# A nanobody interface on UPF0310 protein H0W62_07230

A phenylalanine projecting from a helix marked the modelled nanobody site on the target, UPF0310 protein H0W62_07230. All structures here were computed, and each mutation's effect was inferred from how a prediction model rated the interface, with nothing measured.

Target sequence: MAKYFLICASRDHVLKGVTGGFAQAGHGRKDLISKPSKGDWLVFYSSKDKFENGIPLQKFTALGQVVDEEPYQPNTRDNFKPYRRNVKFKNSQEVEIRPLLARLTFIKNKKEWGFYFISGFREIAKEDFDIIKNAMK

Starting nanobody: EVQLVESGGGLVQPGGSLTLSCAASGFTFSNYVMAWYRQAPGKKRELVAAISEIGRTFYMDSVKGRFTISRDNAKNSVYLQMNSLRAEDTAVYYCARGDDTDSDYDSWGQGTLVTVSS

Predicted starting complex, target first:
């Protein structure tokens, strides 16, 4: 059975991944991005539009399916060597989170919902993924 | 075994400041969300502030701008800097380690008492 994961990153970082066909988690941590298997789904949430000096966004910004078996590091000359997965991103529209808050089961305290998005990576139920995906159509 | 030991509580006047500390052991500290909760007499324990494994923070509305949570992964420690303290901040403050999901933080410290009084 496919698993479903939420990745939290600024919109500008998500869009770089969409353009490059890849995903990262937790600033490039191997242990996090190794958890999805080939065929698993990723959905991206962005609290802000830019990593640096960003303004609030609070939207789901992309979704896609993992297409590789193993994490890899980019072939660059930089000292920054994040772990990545290859992702087939789906055509989708960004969607504001606030209209969905009452329906998402992983948000157990609706008053303090922002708490559930401070982690960079988590597994979510299929039900929650389907709610988000349908809203992003 | 997971251990969380809070310190830094005490008696302080309104408008004063305190820094709470939590020393953690028995787990890979850098992988976990860490949080401060508080419980005033006769009230439910409430989330005050949290800091994720990637350094992102959450604050309850009544403490935003007055409290700052931070972590030092090299020292396996999480801190709560409390400024502009008010009487309603009087509570036992608990350090907690976040779980991956469900109901709860699965590990708590013994608590440290903060009293804000003239």

Numbering runs sequentially along each chain and follows no antibody scheme. In the starting model, that phenylalanine, target Phe115, was surrounded by the binder's Val33, Leu47, Ala50, Phe58 and Tyr105. Beside it, the binder's CDR2 loop lay along target Ile118, Ser119 and Gly120. Each trial mutated the reference, meaning the best design up to that point.

## Trial 1: Arg56→Met

Arg56, in CDR2, rested against target Ile118. Methionine reduced predicted binding, so the starting design remained the reference. The complex could not be modelled reliably, but the result suggested that a flexible, nonpolar chain was no substitute for arginine.

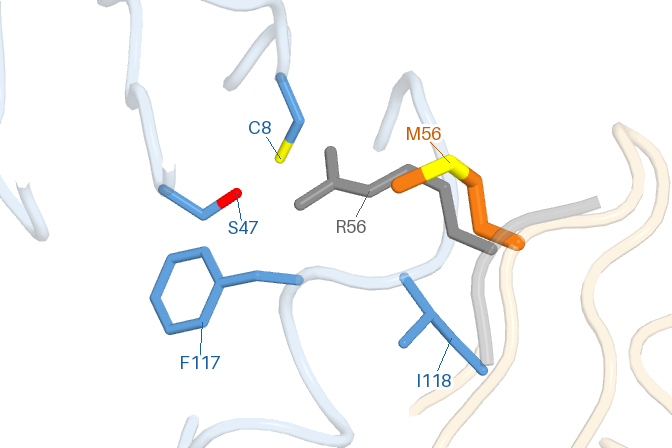
Arg56→Met, with the old side chain in gray, the new one in orange, and target Cys8, Ser47, Phe117 and Ile118 in blue. In every panel, a dashed line is a polar contact in that particular model; some don't hold up in repeat predictions, and the text doesn't count them.

## Trial 2: Ser30→Tyr

Ser30, in CDR1, only grazed target Arg29. With tyrosine, predicted binding was essentially unchanged, and serine stayed. The ring found no consistent partner, probably because it lay at the rim of the interface.

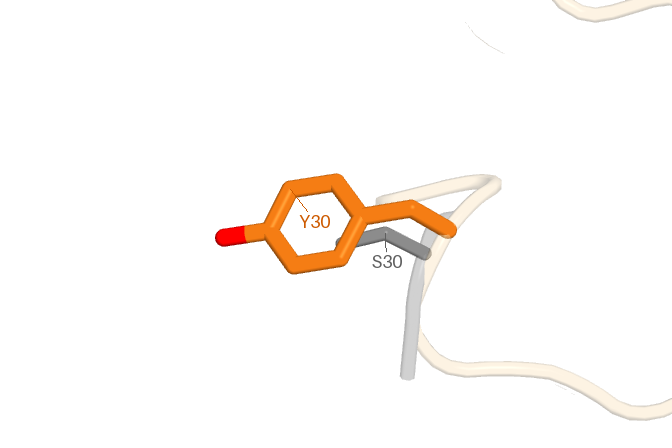
Ser30→Tyr, with no target residue near enough to draw.

## Trial 3: Gly98→Trp

Gly98, in CDR3, had no persistent contact with the target. The tryptophan variant was predicted to bind more tightly and became the reference. Its indole lay against target Phe115, Tyr116 and Arg122, plausibly covering surface that glycine had left bare. Further along the loop, binder Asp100 gained a salt bridge to target Arg122, and Thr101 a backbone hydrogen bond with target Lys108.

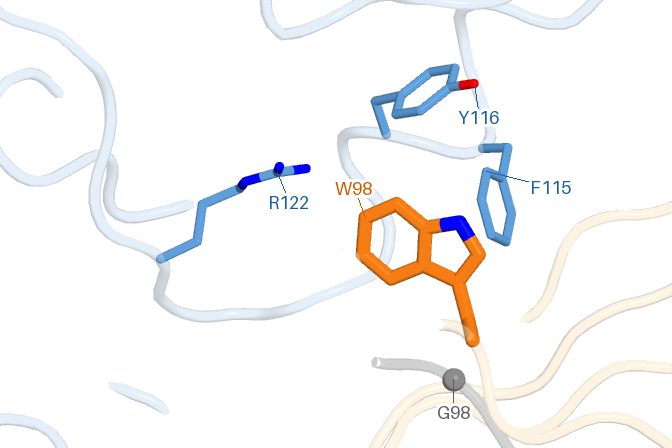
Gly98→Trp beside target Phe115, Tyr116 and Arg122.

## Trial 4: Phe58→Leu

The ring of Phe58, in CDR2, touched target Glu112, Gly114, Phe115 and Ile118. Predicted affinity was far lower with leucine, which was dropped. No dependable pose emerged; presumably the smaller, branched side chain could not cover this patch as a flat ring did.

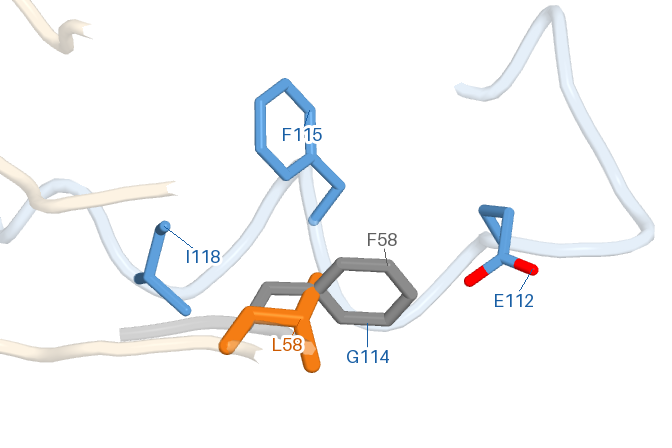
Phe58→Leu with target Glu112, Gly114, Phe115 and Ile118.

## Trial 5: Ala50→Val

Ala50, at the start of CDR2, set its methyl group against target Phe115. Valine scored far below the reference and was discarded. The binder's placement became uncertain, perhaps because the added bulk crowded the space occupied by the target's ring.

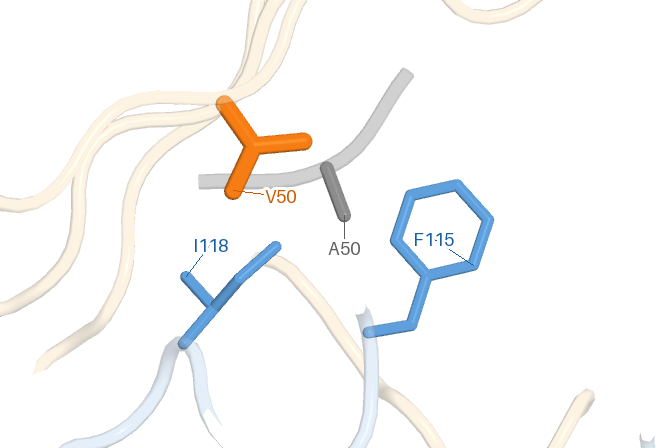
Ala50→Val next to target Phe115 and Ile118.

## Trial 6: Ile54→Tyr

Ile54, in CDR2, nestled against target Gly26 and Gly120. Tyrosine sharply reduced predicted binding, so isoleucine remained. There was no convincing complex to inspect, but packing against glycines means approaching the main chain closely, which may have left little room for a longer residue.

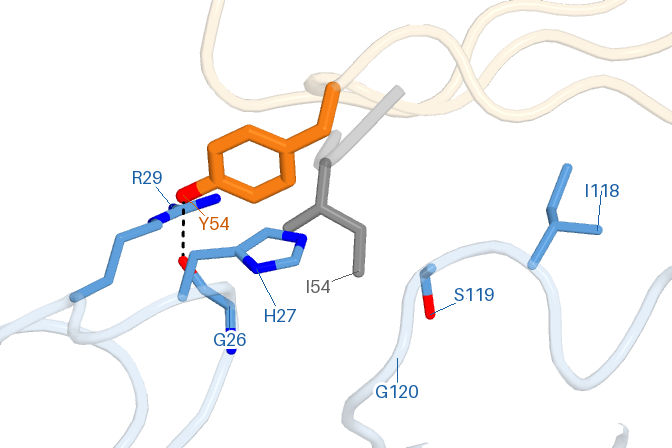
Ile54→Tyr among target residues including Gly26, His27 and Gly120.

## Trial 7: Thr57→Ile

Thr57, also in CDR2, made only glancing contact with target Ile118. Isoleucine scored about level with the reference and was not adopted. Its contact was equally marginal, so the extra hydrophobic surface apparently went unused.

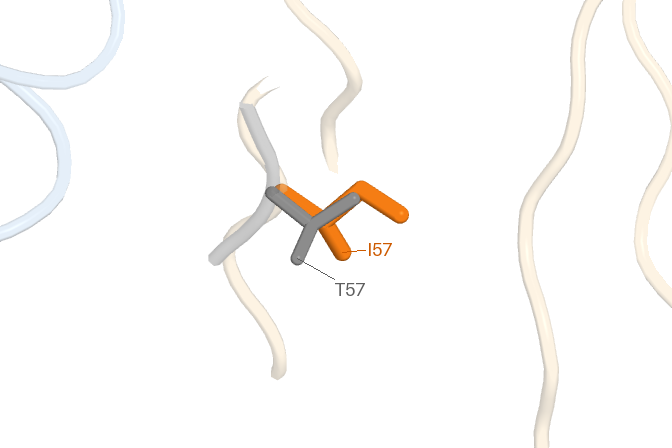
Thr57→Ile, with no target residue within drawing range.

## Trial 8: Arg56→Asn

In the Trp98 reference, Arg56 touched target Cys8 and Ile118 and hydrogen-bonded to the Cys8 backbone. The asparagine variant was predicted to bind more weakly and was set aside. It still touched Ile118 and bonded to that residue's backbone, but the Cys8 contacts disappeared, as did the bond between binder Thr101 and target Lys108. Asparagine was probably too short to span the same gap.

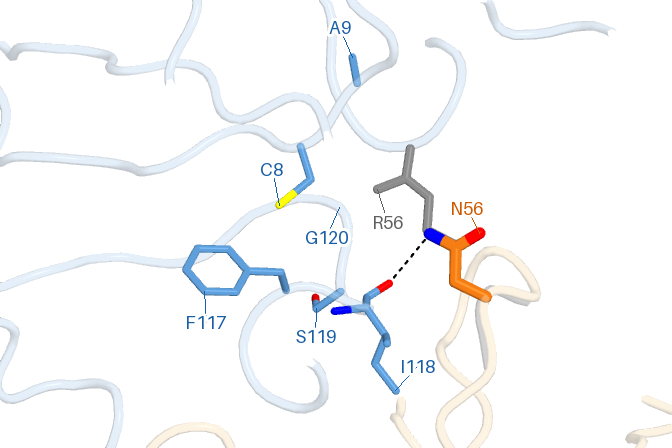
Arg56→Asn near target residues including Cys8, Ala9 and Ile118.

## Trial 9: Glu53→Val

Glu53, in CDR2, lay against target Ser119 and hydrogen-bonded both to it and to the backbone of target Gly120. Predicted affinity fell steeply with valine, and glutamate was retained. The model gave no trustworthy pose, consistent with the loss of polar anchors that a hydrocarbon side chain cannot supply.

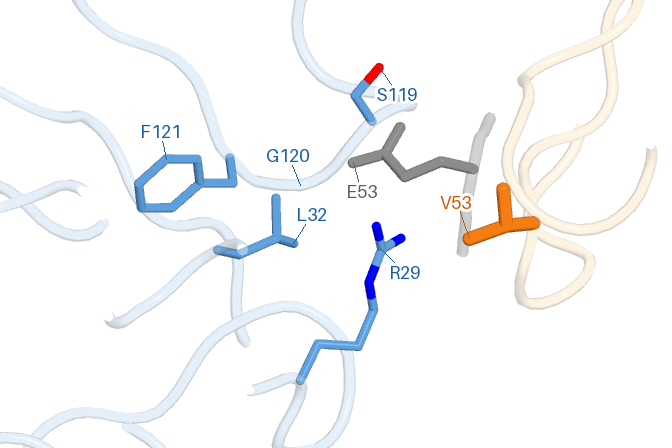
Glu53→Val with target Arg29, Leu32, Ser119, Gly120 and Phe121.

## Trial 10: Ile54→Lys

Lysine replaced the isoleucine lying against target Gly26 and Gly120. This variant scored far below the reference, which stood. Its position on the target was unresolved. Taken with tyrosine, the result suggested that the spot suited a compact, nonpolar side chain, and burying a charge may have added to the cost.

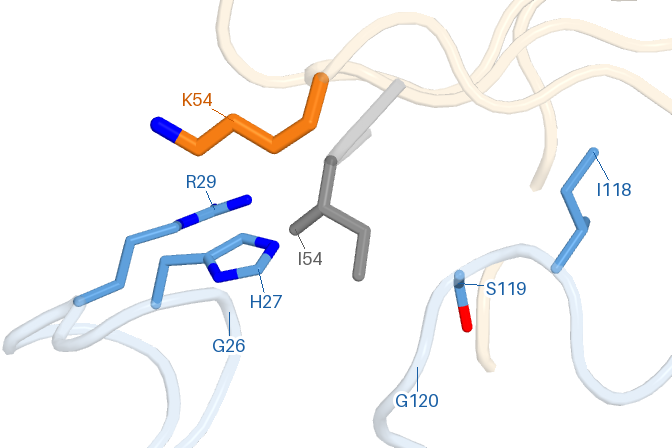
Ile54→Lys with target residues including Gly26, Arg29 and Gly120.

## Trial 11: Asp102→Asn

Asp102, in CDR3, just brushed target Lys108. Predicted binding improved with asparagine, which joined Trp98 in the reference. Asn102 formed a backbone hydrogen bond with Lys108 as binder Thr101 lost its own, while binder Ser103 now leaned on Lys108 and hydrogen-bonded to target Arg122. Removing a negative charge near basic residues would not obviously help, so a resettling of the loop seemed the likelier cause.

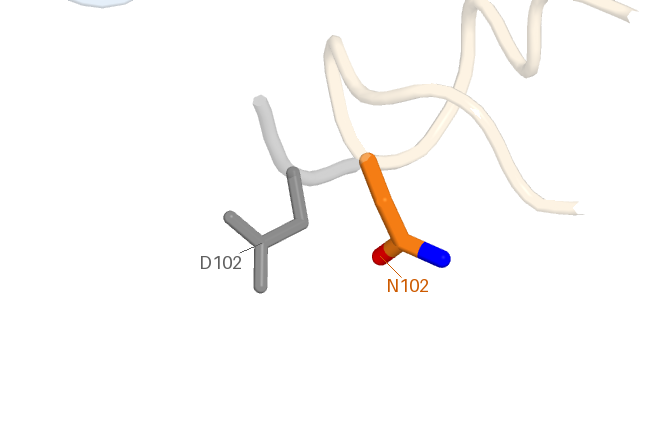
Asp102→Asn, with the old binder superposed on the new pose and no target residue close enough to show.

## Trial 12: Asp100→Thr

In this reference, Asp100 of CDR3 lay against target Arg122 and made a backbone hydrogen bond with it. Threonine gave higher predicted affinity and was carried forward. It made the same interactions, so the contacts did not explain the gain.

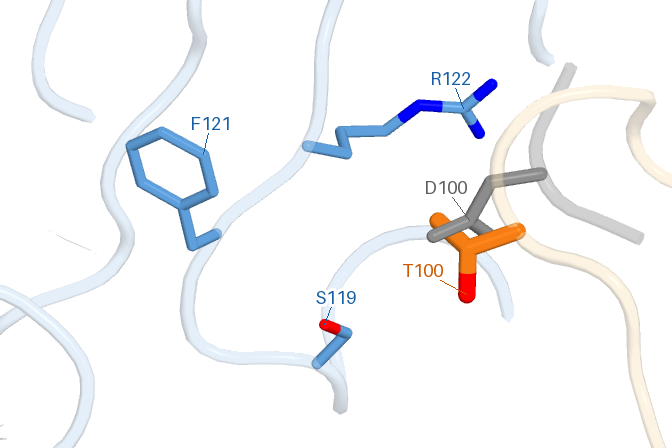
Asp100→Thr alongside target Ser119, Phe121 and Arg122.

## Trial 13: Arg56→Phe

Arg56 still spanned target Cys8 and Ile118. With phenylalanine, predicted binding was greatly reduced, and arginine stayed. The ring touched only Ile118, and binder Glu53 lost its bond to the target Gly120 backbone. Together with methionine and asparagine, this pointed to a need for both length and a polar tip.

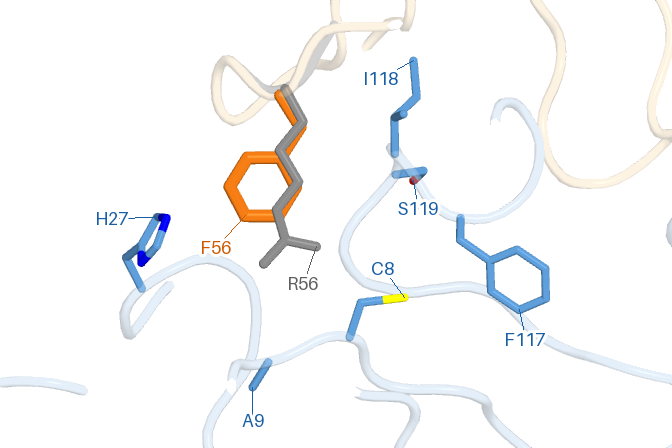
Arg56→Phe amid target residues including Cys8, His27 and Ile118.

## Trial 14: Thr57→Ser

Thr57, skimming target Ile118, was trimmed to serine. Predicted affinity hardly moved, and the reference was kept. Serine touched Ile118 just as lightly; elsewhere, binder Met60 met target Glu112, and binder Ile54 lost contact with target His27. As with isoleucine, the side chain at position 57 seemed to matter little.

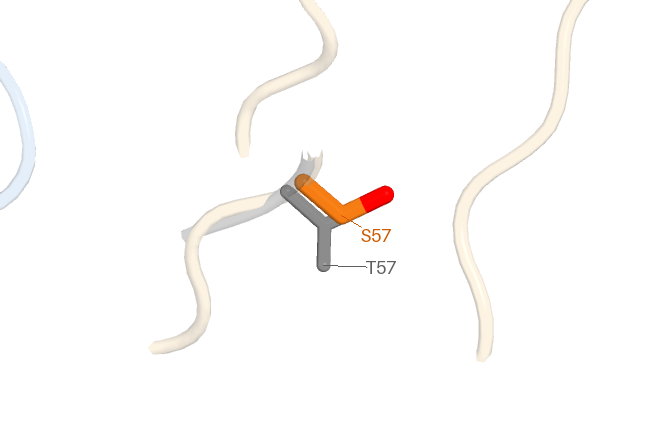
Thr57→Ser, with no target residue close enough to appear.

## Trial 15: Phe58→Val

Valine replaced the ring covering target Glu112, Gly114, Phe115 and Ile118. The variant was predicted to bind far more weakly and went no further. Like leucine, it yielded no well-defined complex, reinforcing the inference that a smaller aliphatic group could not fill this position.

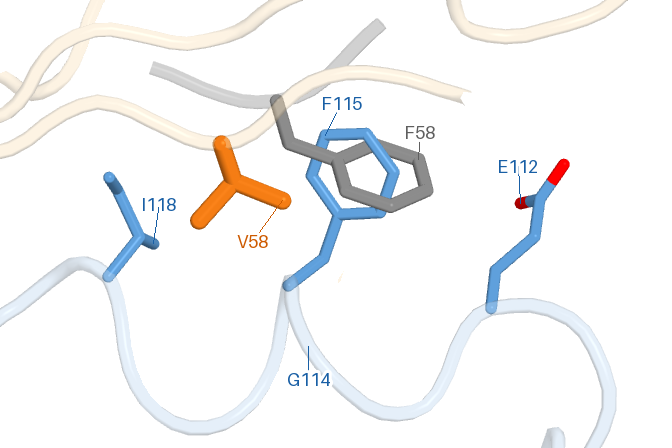
Phe58→Val beside target Glu112, Gly114, Phe115 and Ile118.

## Trial 16: Glu53→Asp

This mutation kept the charge of Glu53 but shortened the side chain that bonded to target Ser119 and the Gly120 backbone. Predicted binding was reduced, so glutamate remained. Aspartate gave up those bonds for a salt bridge with target Arg29, while binder Val33 gained contact with target Ile118 and Ser119. Considered with valine, this implied that the carboxylate needed glutamate's reach.

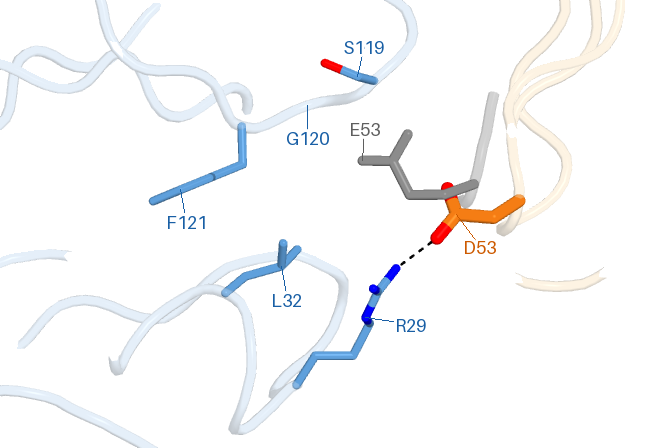
Glu53→Asp near target Arg29, Leu32, Ser119, Gly120 and Phe121.

## The final design and what the target favored

The best design was Gly98→Trp/Asp100→Thr/Asp102→Asn. It scored far above the start, and its interface was predicted with moderate confidence.

Final sequence: EVQLVESGGGLVQPGGSLTLSCAASGFTFSNYVMAWYRQAPGKKRELVAAISEIGRTFYMDSVKGRFTISRDNAKNSVYLQMNSLRAEDTAVYYCARWDTTNSDYDSWGQGTLVTVSS

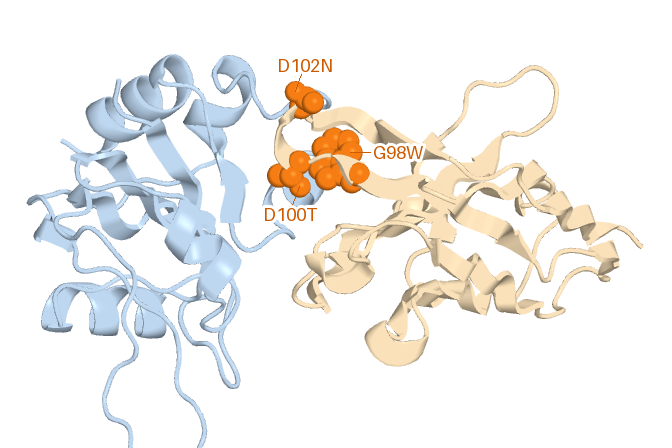
The whole final complex, with the target in pale blue, the binder in pale orange, and the side chains changed by Gly98→Trp/Asp100→Thr/Asp102→Asn as orange spheres.

The predictions favored a hydrophobic cradle around target Phe115, built from the binder's Val33 and Leu47, a small alanine at 50, and aromatic rings at 58 and 98. Beside it they favored a closely fitted CDR2: Glu53 long enough to reach target Ser119 and Gly120, nonpolar Ile54 against target Gly26 and His27, and Arg56 spanning target Cys8 and Ile118. Binder Asn31 and Ser52 added hydrogen bonds but were never varied. In CDR3, neutral, polar Thr100 and Asn102 were preferred to aspartates, meeting target Arg122 and Lys108 through backbone hydrogen bonds.

The mutations tried at binder positions 30 and 57 made little difference. The predictions argued against adding bulk at 50, shortening or removing the acid at 53, placing a long aromatic or charged residue at 54, replacing the arginine at 56, and trading the ring at 58 for a smaller aliphatic side chain.